A nanobody against a halobacterial DUF2249 protein

The target is a DUF2249 domain-containing protein from Halobacteria, and the chain shown may be just one domain of it. The site is an acid-rich strand together with its neighboring loops and helices. The binder is a 126-residue nanobody.

Target sequence: MHTRLATRQTSMYSIEGVFDRTDAPADRPRDHLDVRSMGPPNPLAKTLERLPELDDDVVLVQRNDRVPQFLLPKLDERGYAYESVEREDDVVTLIWRDA

Starting nanobody: EVQLVESGGGVVQPGGSLRLSCAASGFSIRIWNLYWYRQAAGIERELIASIDPDDITDYVDSVKGRFTISRDNSENTMYLQMNSLRAEDTGLYYCAKLFLHIRGRGGQSTDEKFVWGQGTLVTVSS

Folding the sequences together gives this model.
């Protein structure tokens, strides 16, 4: 089942497919943060700790097992752009600064 | 491929009971909200019940106390137990999975994409 699809396919379920469906800047460097194995409040805390450490041109790619509902208002308050996309078995949230 | 297949519909007398099933494939139901909708002839589909990953349920007033939504994560299947059926419960019953796309850029917006089953017909008649 896993890895049976051709890797050359761009789909809405790959990370590239998520970028294609969003306004997130696909040409910028990416930092990846997978929070699916963390218990509360670590997903929120780790994301908010990571963001100020990134250069302004980096897109944070966060993977979660649910919509990060408490994170999104914090991103709004701090002036980040973001798009959160539910996939079949996870949620990808792209977080970045507009130029 | 994400699919939902409803079953268990049929003809029943008023006051009778039916149990509907919604078999899911291509995703695990464990972490998602799931929904039952129904559609009477000539009317838009209406939401009637929902269940979240913590098994918190909600119902429209017209079915409260008569219908019970549940799920079995090991079978990847959701259920709707319908008791005390009435003629107005006649219709095509659909289960649904909703995929969200939330955007924040100077304001929040949300796009919703539904995946539907084919429906199962419930007819309540004497």
């Amino acid at each position: 089942m896993h890895t049976r699809l051709a890797t050359r396919q761009t789909s809405m379920y790959s990370i590239e497919g998520v970028f294609d469906r969003t306004d997130a800047p696909a040409d910028r460097p990416r930092d990846h943060l997978d929070v699916r194995s963390m218990g509360p409040p670590n997903p929120l805390a780790k994301t908010l700790e990571r963001l100020p450490e990134l250069d302004d041109d980096v897109v944070l790619v966060q993977r979660n097992d649910r919509v990060p509902q408490f994170l999104l208002p914090k991103l709004d308050e701090r002036g980040y752009a973001y798009e959160s996309v539910e996939r079949e078995d996870d949620v990808v949230t792209l977080i970045w600064r507009d130029a | 491929e994400v699919q939902l297949v409803e079953s268990g519909g049929g003809v029943v007398q008023p006051g009778g009971s039916l149990r509907l099933s919604c078999a899911a494939s291509g995703f695990s139901i464990r972490i998602w909200n799931l929904y039952w909708y129904r559609q009477a002839a000539g009317i838009e589909r209406e939401l009637i019940a929902s269940i979240d990953p913590d098994d918190i349920t909600d119902y429209v007033d017209s079915v409260k106390g008569r219908f019970t939504i549940s799920r079995d994560n090991s079978e990847n299947t959701m259920y709707l137990q319908m008791n005390s059926l009435r003629a107005e419960d006649t219709g095509l019953y659909y289960c649904a999975k909703l995929f969200l796309h939330i955007r924040g850029r100077g304001g929040q917006s949300t796009d919703e994409k539904f995946v539907w089953g084919q429906g199962t017909l419930v007819t309540v008649s004497s």

All structures and binding changes here are computed, and none has been checked by experiment. Residues are numbered sequentially along each chain, not by an antibody scheme.

In the starting model, the binder's CDR3 loop runs along the strand, with Leu100, Ile102 and Gly104 making backbone hydrogen bonds to the target's Glu86, Ser84 and Tyr82. CDR1 lies against the acidic target loop spanning Glu88 to Asp90. Each candidate is built from, and compared with, the best design so far, which we call the template.

G104S, in CDR3, is predicted to be unfavorable for binding. Glycine pairs its backbone with target Tyr82, while the serine variant cannot be placed reliably, so its contacts are unknown. The loop may need glycine's small size or its unusual range of backbone angles.

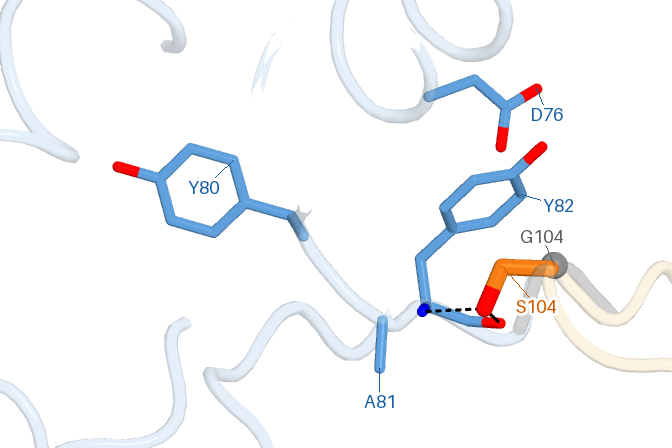
G104S with target Asp76, Tyr80, Ala81 and Tyr82, showing the old side chain in gray, the new one in orange and target residues in blue. In every panel, a dashed line is a polar contact in that particular model; the text follows the consensus of the predictions, so the two can differ.

In the W32R variant, the binder's predicted hold on the target is stronger. The CDR1 tryptophan lies against target Glu86, Glu88, Asp89, Asp90 and Val91 and hydrogen-bonds to the Glu88 backbone. Arginine keeps that bond, adds one to the backbone of target Asp65 and forms a salt bridge with Glu86. Binder Leu100 and Ile102 lose their packing against target Glu86 and Val67, respectively. A positive charge probably suits this acidic patch better than a broad ring does. W32R enters the template.

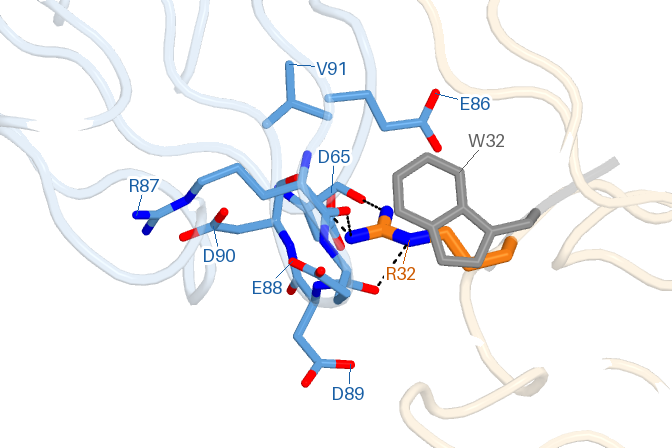
W32R among target Asp65, Glu86, Arg87, Glu88, Asp89, Asp90 and Val91.

Against the template, R103G likely loses on predicted binding. This CDR3 arginine rests on target Glu83 and pairs with its charge, whereas glycine only grazes Glu83 and Tyr82. Binder Arg32 and Gln108 also lose hydrogen bonds to target Glu88 and Tyr82, and binder Ile102 leaves target Leu72. A new salt bridge from binder Asp111 to target Arg21 apparently cannot compensate. Arg103 may help seat the whole loop.

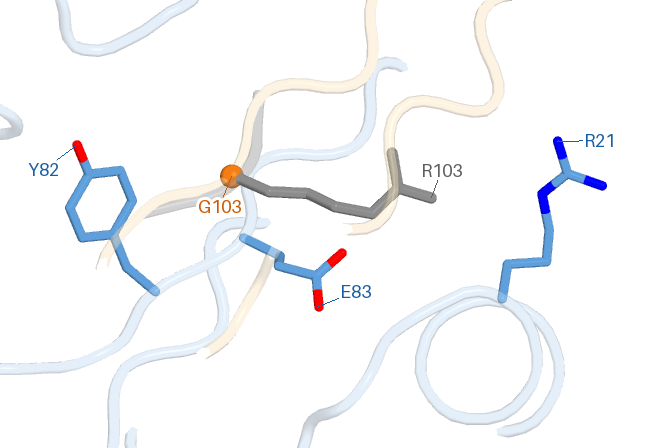
R103G beside target Arg21, Tyr82 and Glu83.

Q108I appears inconsequential for modelled binding. Farther along CDR3, glutamine's hydrogen bond to target Tyr82 gives way to isoleucine packing against target Asp76. Either the exchange is even or neither contact matters much. A tie leaves the template as it is.

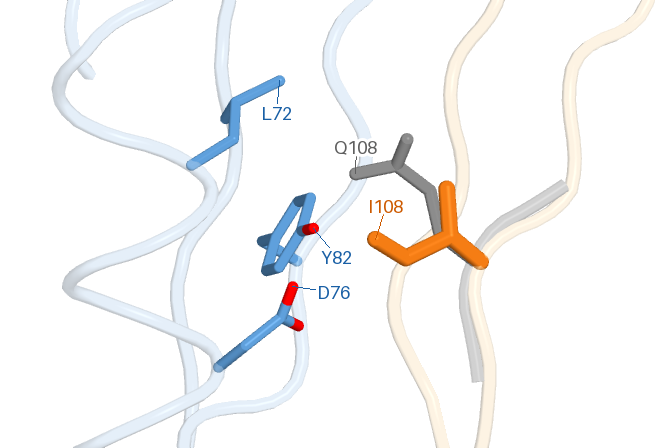
Q108I near target Leu72, Asp76 and Tyr82.

I102T is computed to be neutral for binding. Both residues touch target Leu72 and pair their backbone with target Ser84. Threonine is branched like isoleucine, which may let it do the same job in CDR3 despite its polar hydroxyl. Binder Phe99 loses contact with target Glu88 at no evident cost.

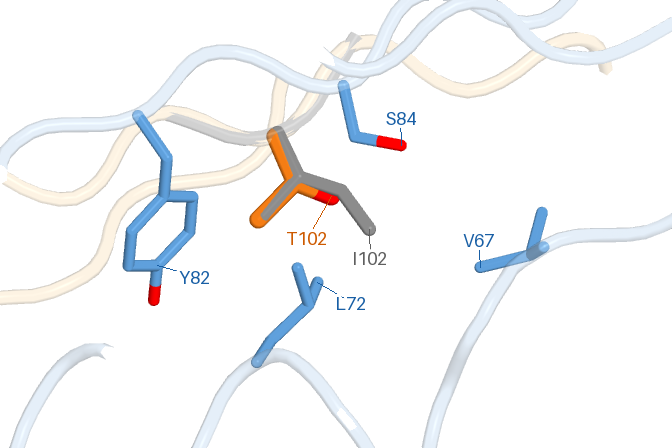
I102T with target Val67, Leu72, Tyr82 and Ser84.

In the G26S variant, the binder's expected hold is about the same. Glycine and serine alike only brush target Glu88 from the edge of CDR1, so the added hydroxyl finds no steady partner on the target. Binder Phe99 again slips off Glu88.

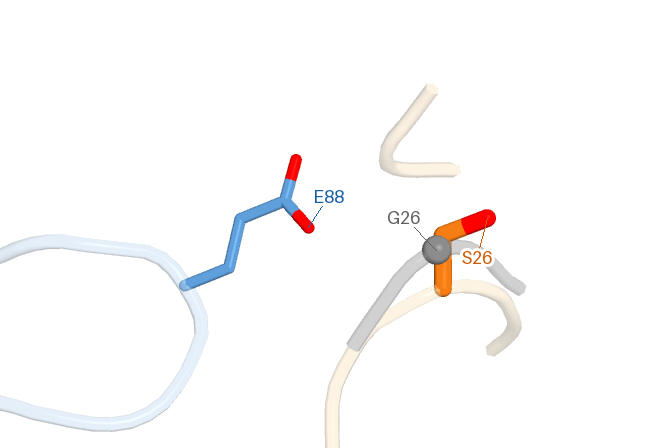
G26S next to target Glu88.

Against the template, Q108M likely ties on computed binding. Methionine gives up the hydrogen bond to target Tyr82 and only skims that residue, while binder Phe99 loses its contact with target Glu88. Since nothing substantial replaces the hydrogen bond, we can infer that it contributes little.

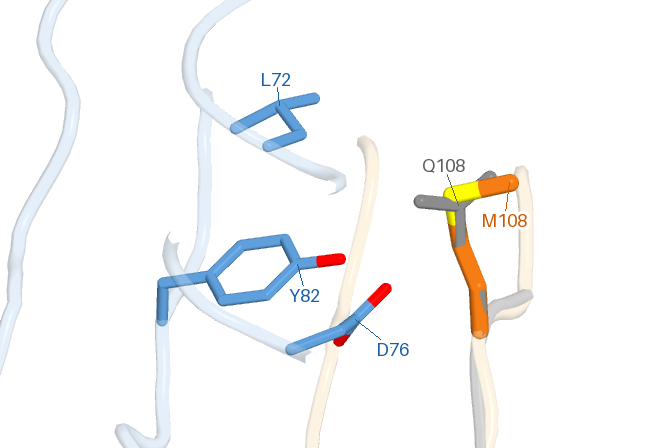
Q108M near target Leu72, Asp76 and Tyr82.

I31F appears strongly beneficial to predicted binding. Isoleucine at this CDR1 position scarcely reaches target Asp65, but phenylalanine lies against both Asp65 and Arg66. Charged residues also offer surface for packing, and an aromatic ring can sit well along an arginine's chain or flat charged end. Covering this loop is the likely source of the large gain. Meanwhile, binder Arg32 trades its hydrogen bond to Asp65 for packing against target Glu86, and binder Phe99 leaves target Glu88. The template now carries W32R+I31F.

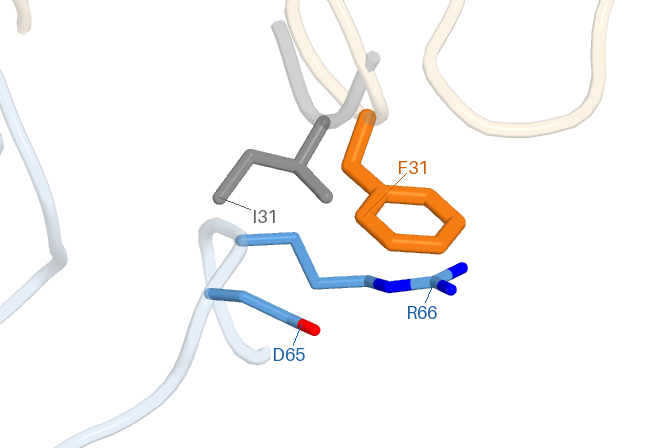
I31F with target Asp65 and Arg66, the old binder superimposed on the new pose.

F31Y is predicted to be neutral for binding. Tyrosine covers target Asp65 and Arg66 just as phenylalanine does, which suggests that the ring matters and the hydroxyl adds little. The template keeps Phe31.

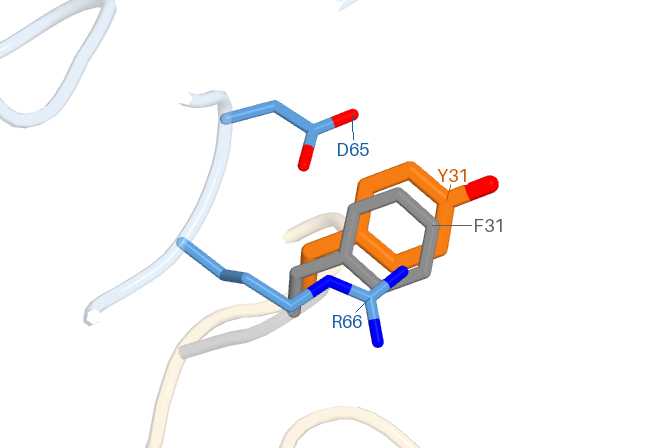
F31Y beside target Asp65 and Arg66.

In the G26D variant, the modelled hold on the target is essentially unchanged. Glycine has only glancing contact with target Glu88 and Asp89, and aspartate with Glu88 alone. Like charges could repel here, but this position is probably too peripheral for either aspartate or serine to matter.

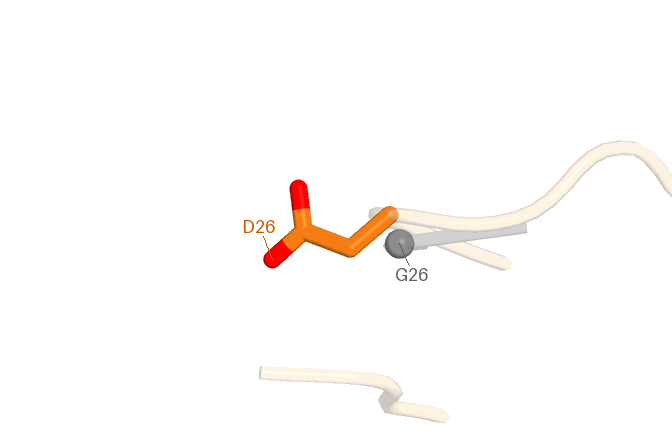
G26D, with no target residue close enough to be drawn.

Against the template, Q108P likely loses on predicted binding. The hydrogen bond to target Tyr82 goes and proline makes no lasting contact, although binder Arg105 gains packing against target Ala81. Isoleucine and methionine lose the same bond harmlessly, so the likelier cause is proline's ring, which restricts the backbone and may distort CDR3.

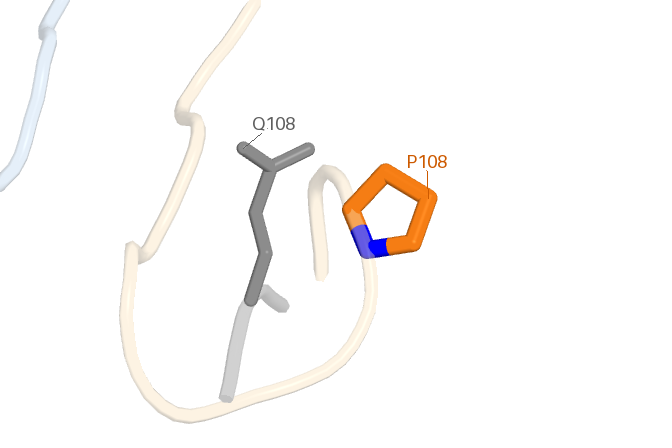
Q108P, with the old binder superimposed on the new pose and no target residue near enough to show.

F27Y appears detrimental to computed binding. Both rings rest against target Glu88 from CDR1, and binder Phe99 even regains contact with that residue. The contacts do not explain the loss. Notice that the substitution tolerated at binder position 31 is costly here.

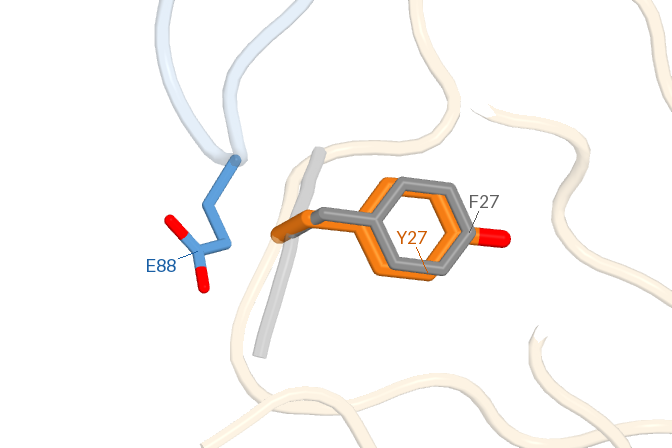
F27Y beside target Glu88.

F27N is predicted to be unfavorable for binding. Asparagine keeps phenylalanine's contact with target Glu88 and adds packing and a hydrogen bond with target Asp89. Binder Lys97 shifts its salt bridge from target Glu86 to Glu88, which binder Phe99 now touches too. Losing the ring or redirecting the lysine may outweigh these additions, so more contacts need not mean a better design.

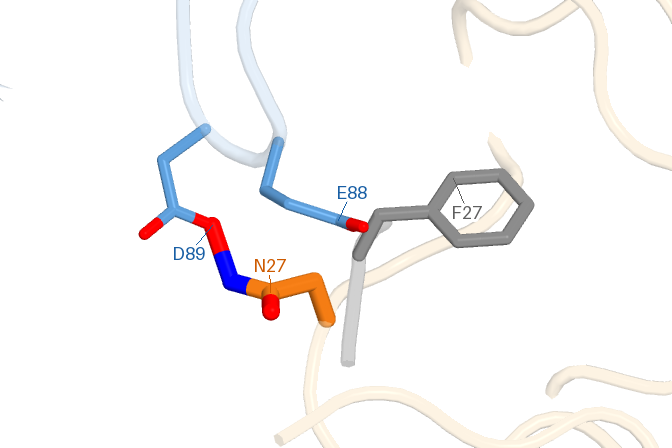
F27N with target Glu88 and Asp89.

In the Q108R variant, the binder's predicted hold is about unchanged. Arginine drops the hydrogen bond to target Tyr82 and sits loosely by Leu72, Asp76 and Tyr82 without forming a salt bridge. Even on an acidic target, a positive charge seems to need a well-placed partner.

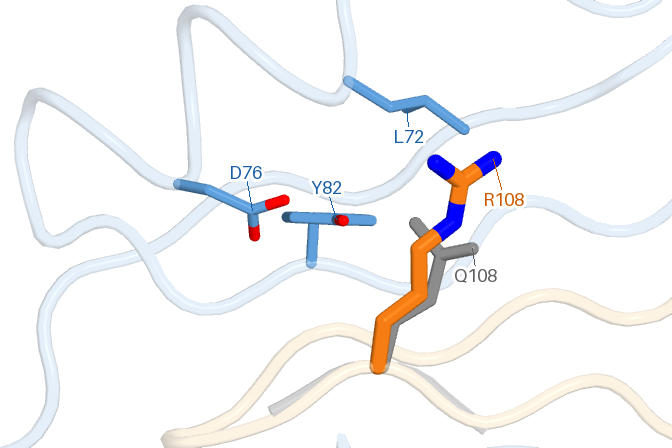
Q108R near target Leu72, Asp76 and Tyr82.

Against the template, H101N likely loses on modelled binding. This CDR3 histidine lies against target Val85 and hydrogen-bonds to target Glu83. Asparagine keeps the Val85 contact but bonds to the backbone of target Glu86 instead, while binder Arg103 gains a salt bridge with target Asp23. Histidine's ring and its reach to Glu83 are plausibly worth more than these replacements.

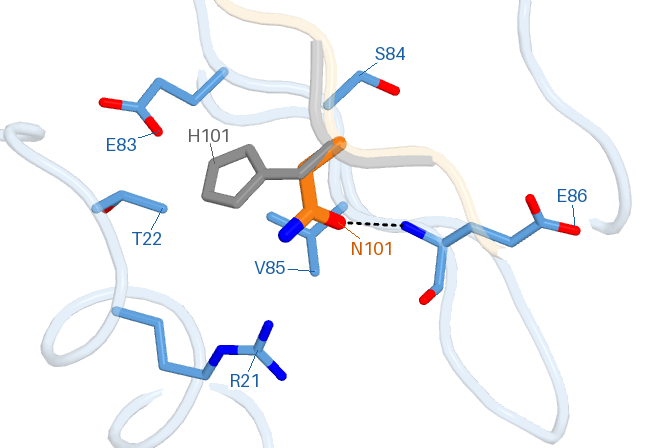
H101N with target Arg21, Thr22, Glu83, Ser84, Val85 and Glu86.

R30N appears inconsequential for predicted binding. Arginine and asparagine both make only faint contact with target Asp65. This CDR1 charge has no salt bridge to the target, which may be why it can be spared.

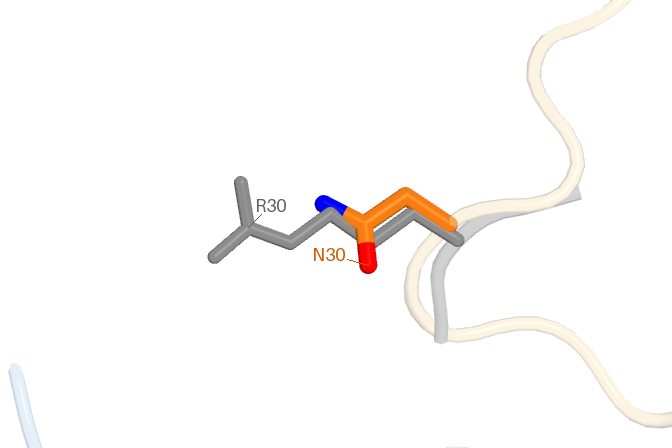
R30N, with no target residue within drawing distance.

L98V is computed to be favorable for binding. Neither leucine nor valine does more than graze target Glu86, so direct contact does not explain the gain. Elsewhere, binder Pro53 in CDR2 comes to rest on target Arg66, and binder Arg32 loses its packing against Glu86. A smaller side chain at the base of CDR3 may let the loops settle differently. L98V joins the template.

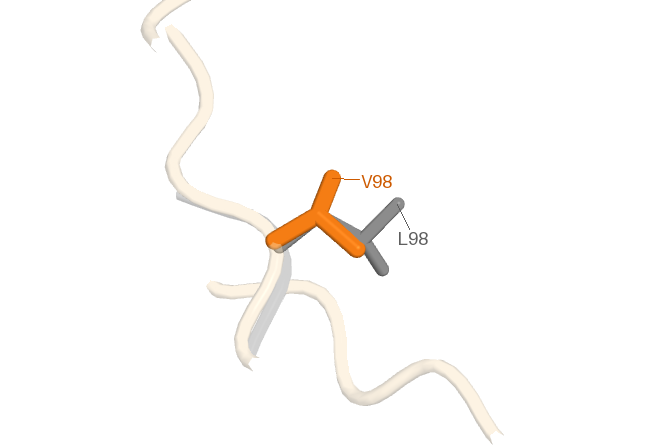
L98V, with no target residue near enough to be drawn.

The best design overall is I31F+W32R+L98V, which is predicted to bind far better than the start and has a confidently modelled interface.

Final nanobody: EVQLVESGGGVVQPGGSLRLSCAASGFSIRFRNLYWYRQAAGIERELIASIDPDDITDYVDSVKGRFTISRDNSENTMYLQMNSLRAEDTGLYYCAKVFLHIRGRGGQSTDEKFVWGQGTLVTVSS

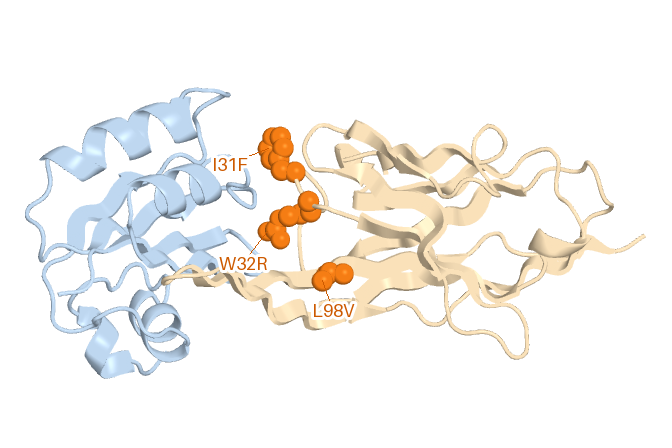
The final complex, with the target in pale blue, the binder in pale orange and the side chains of I31F+W32R+L98V as orange spheres.

The predictions favor a binder whose CDR3 pairs its backbone with target Tyr82, Ser84 and Glu86, with positive side chains placed directly against acids. In the final model, binder Arg32 and Lys97 meet target Glu86, binder Arg103 meets target Glu83, and binder Arg105 meets target Asp98. They also favor an aromatic ring at binder position 31, either phenylalanine or tyrosine, over target Asp65 and Arg66. That arginine is further engaged by binder Pro53 and by a salt bridge from binder Asp54. Among the binder residues tried, phenylalanine is preferred at 27, histidine at 101 and valine at 98, the last probably acting indirectly.

Binder positions 26 and 30 tolerate the mutations tried, 102 accepts threonine, and 108 accepts hydrophobic or positively charged side chains without predicted gain. The predictions argue against stripping away the binder's Arg103 side chain, and against mutations likely to constrain the CDR3 backbone, such as serine at 104 or proline at 108.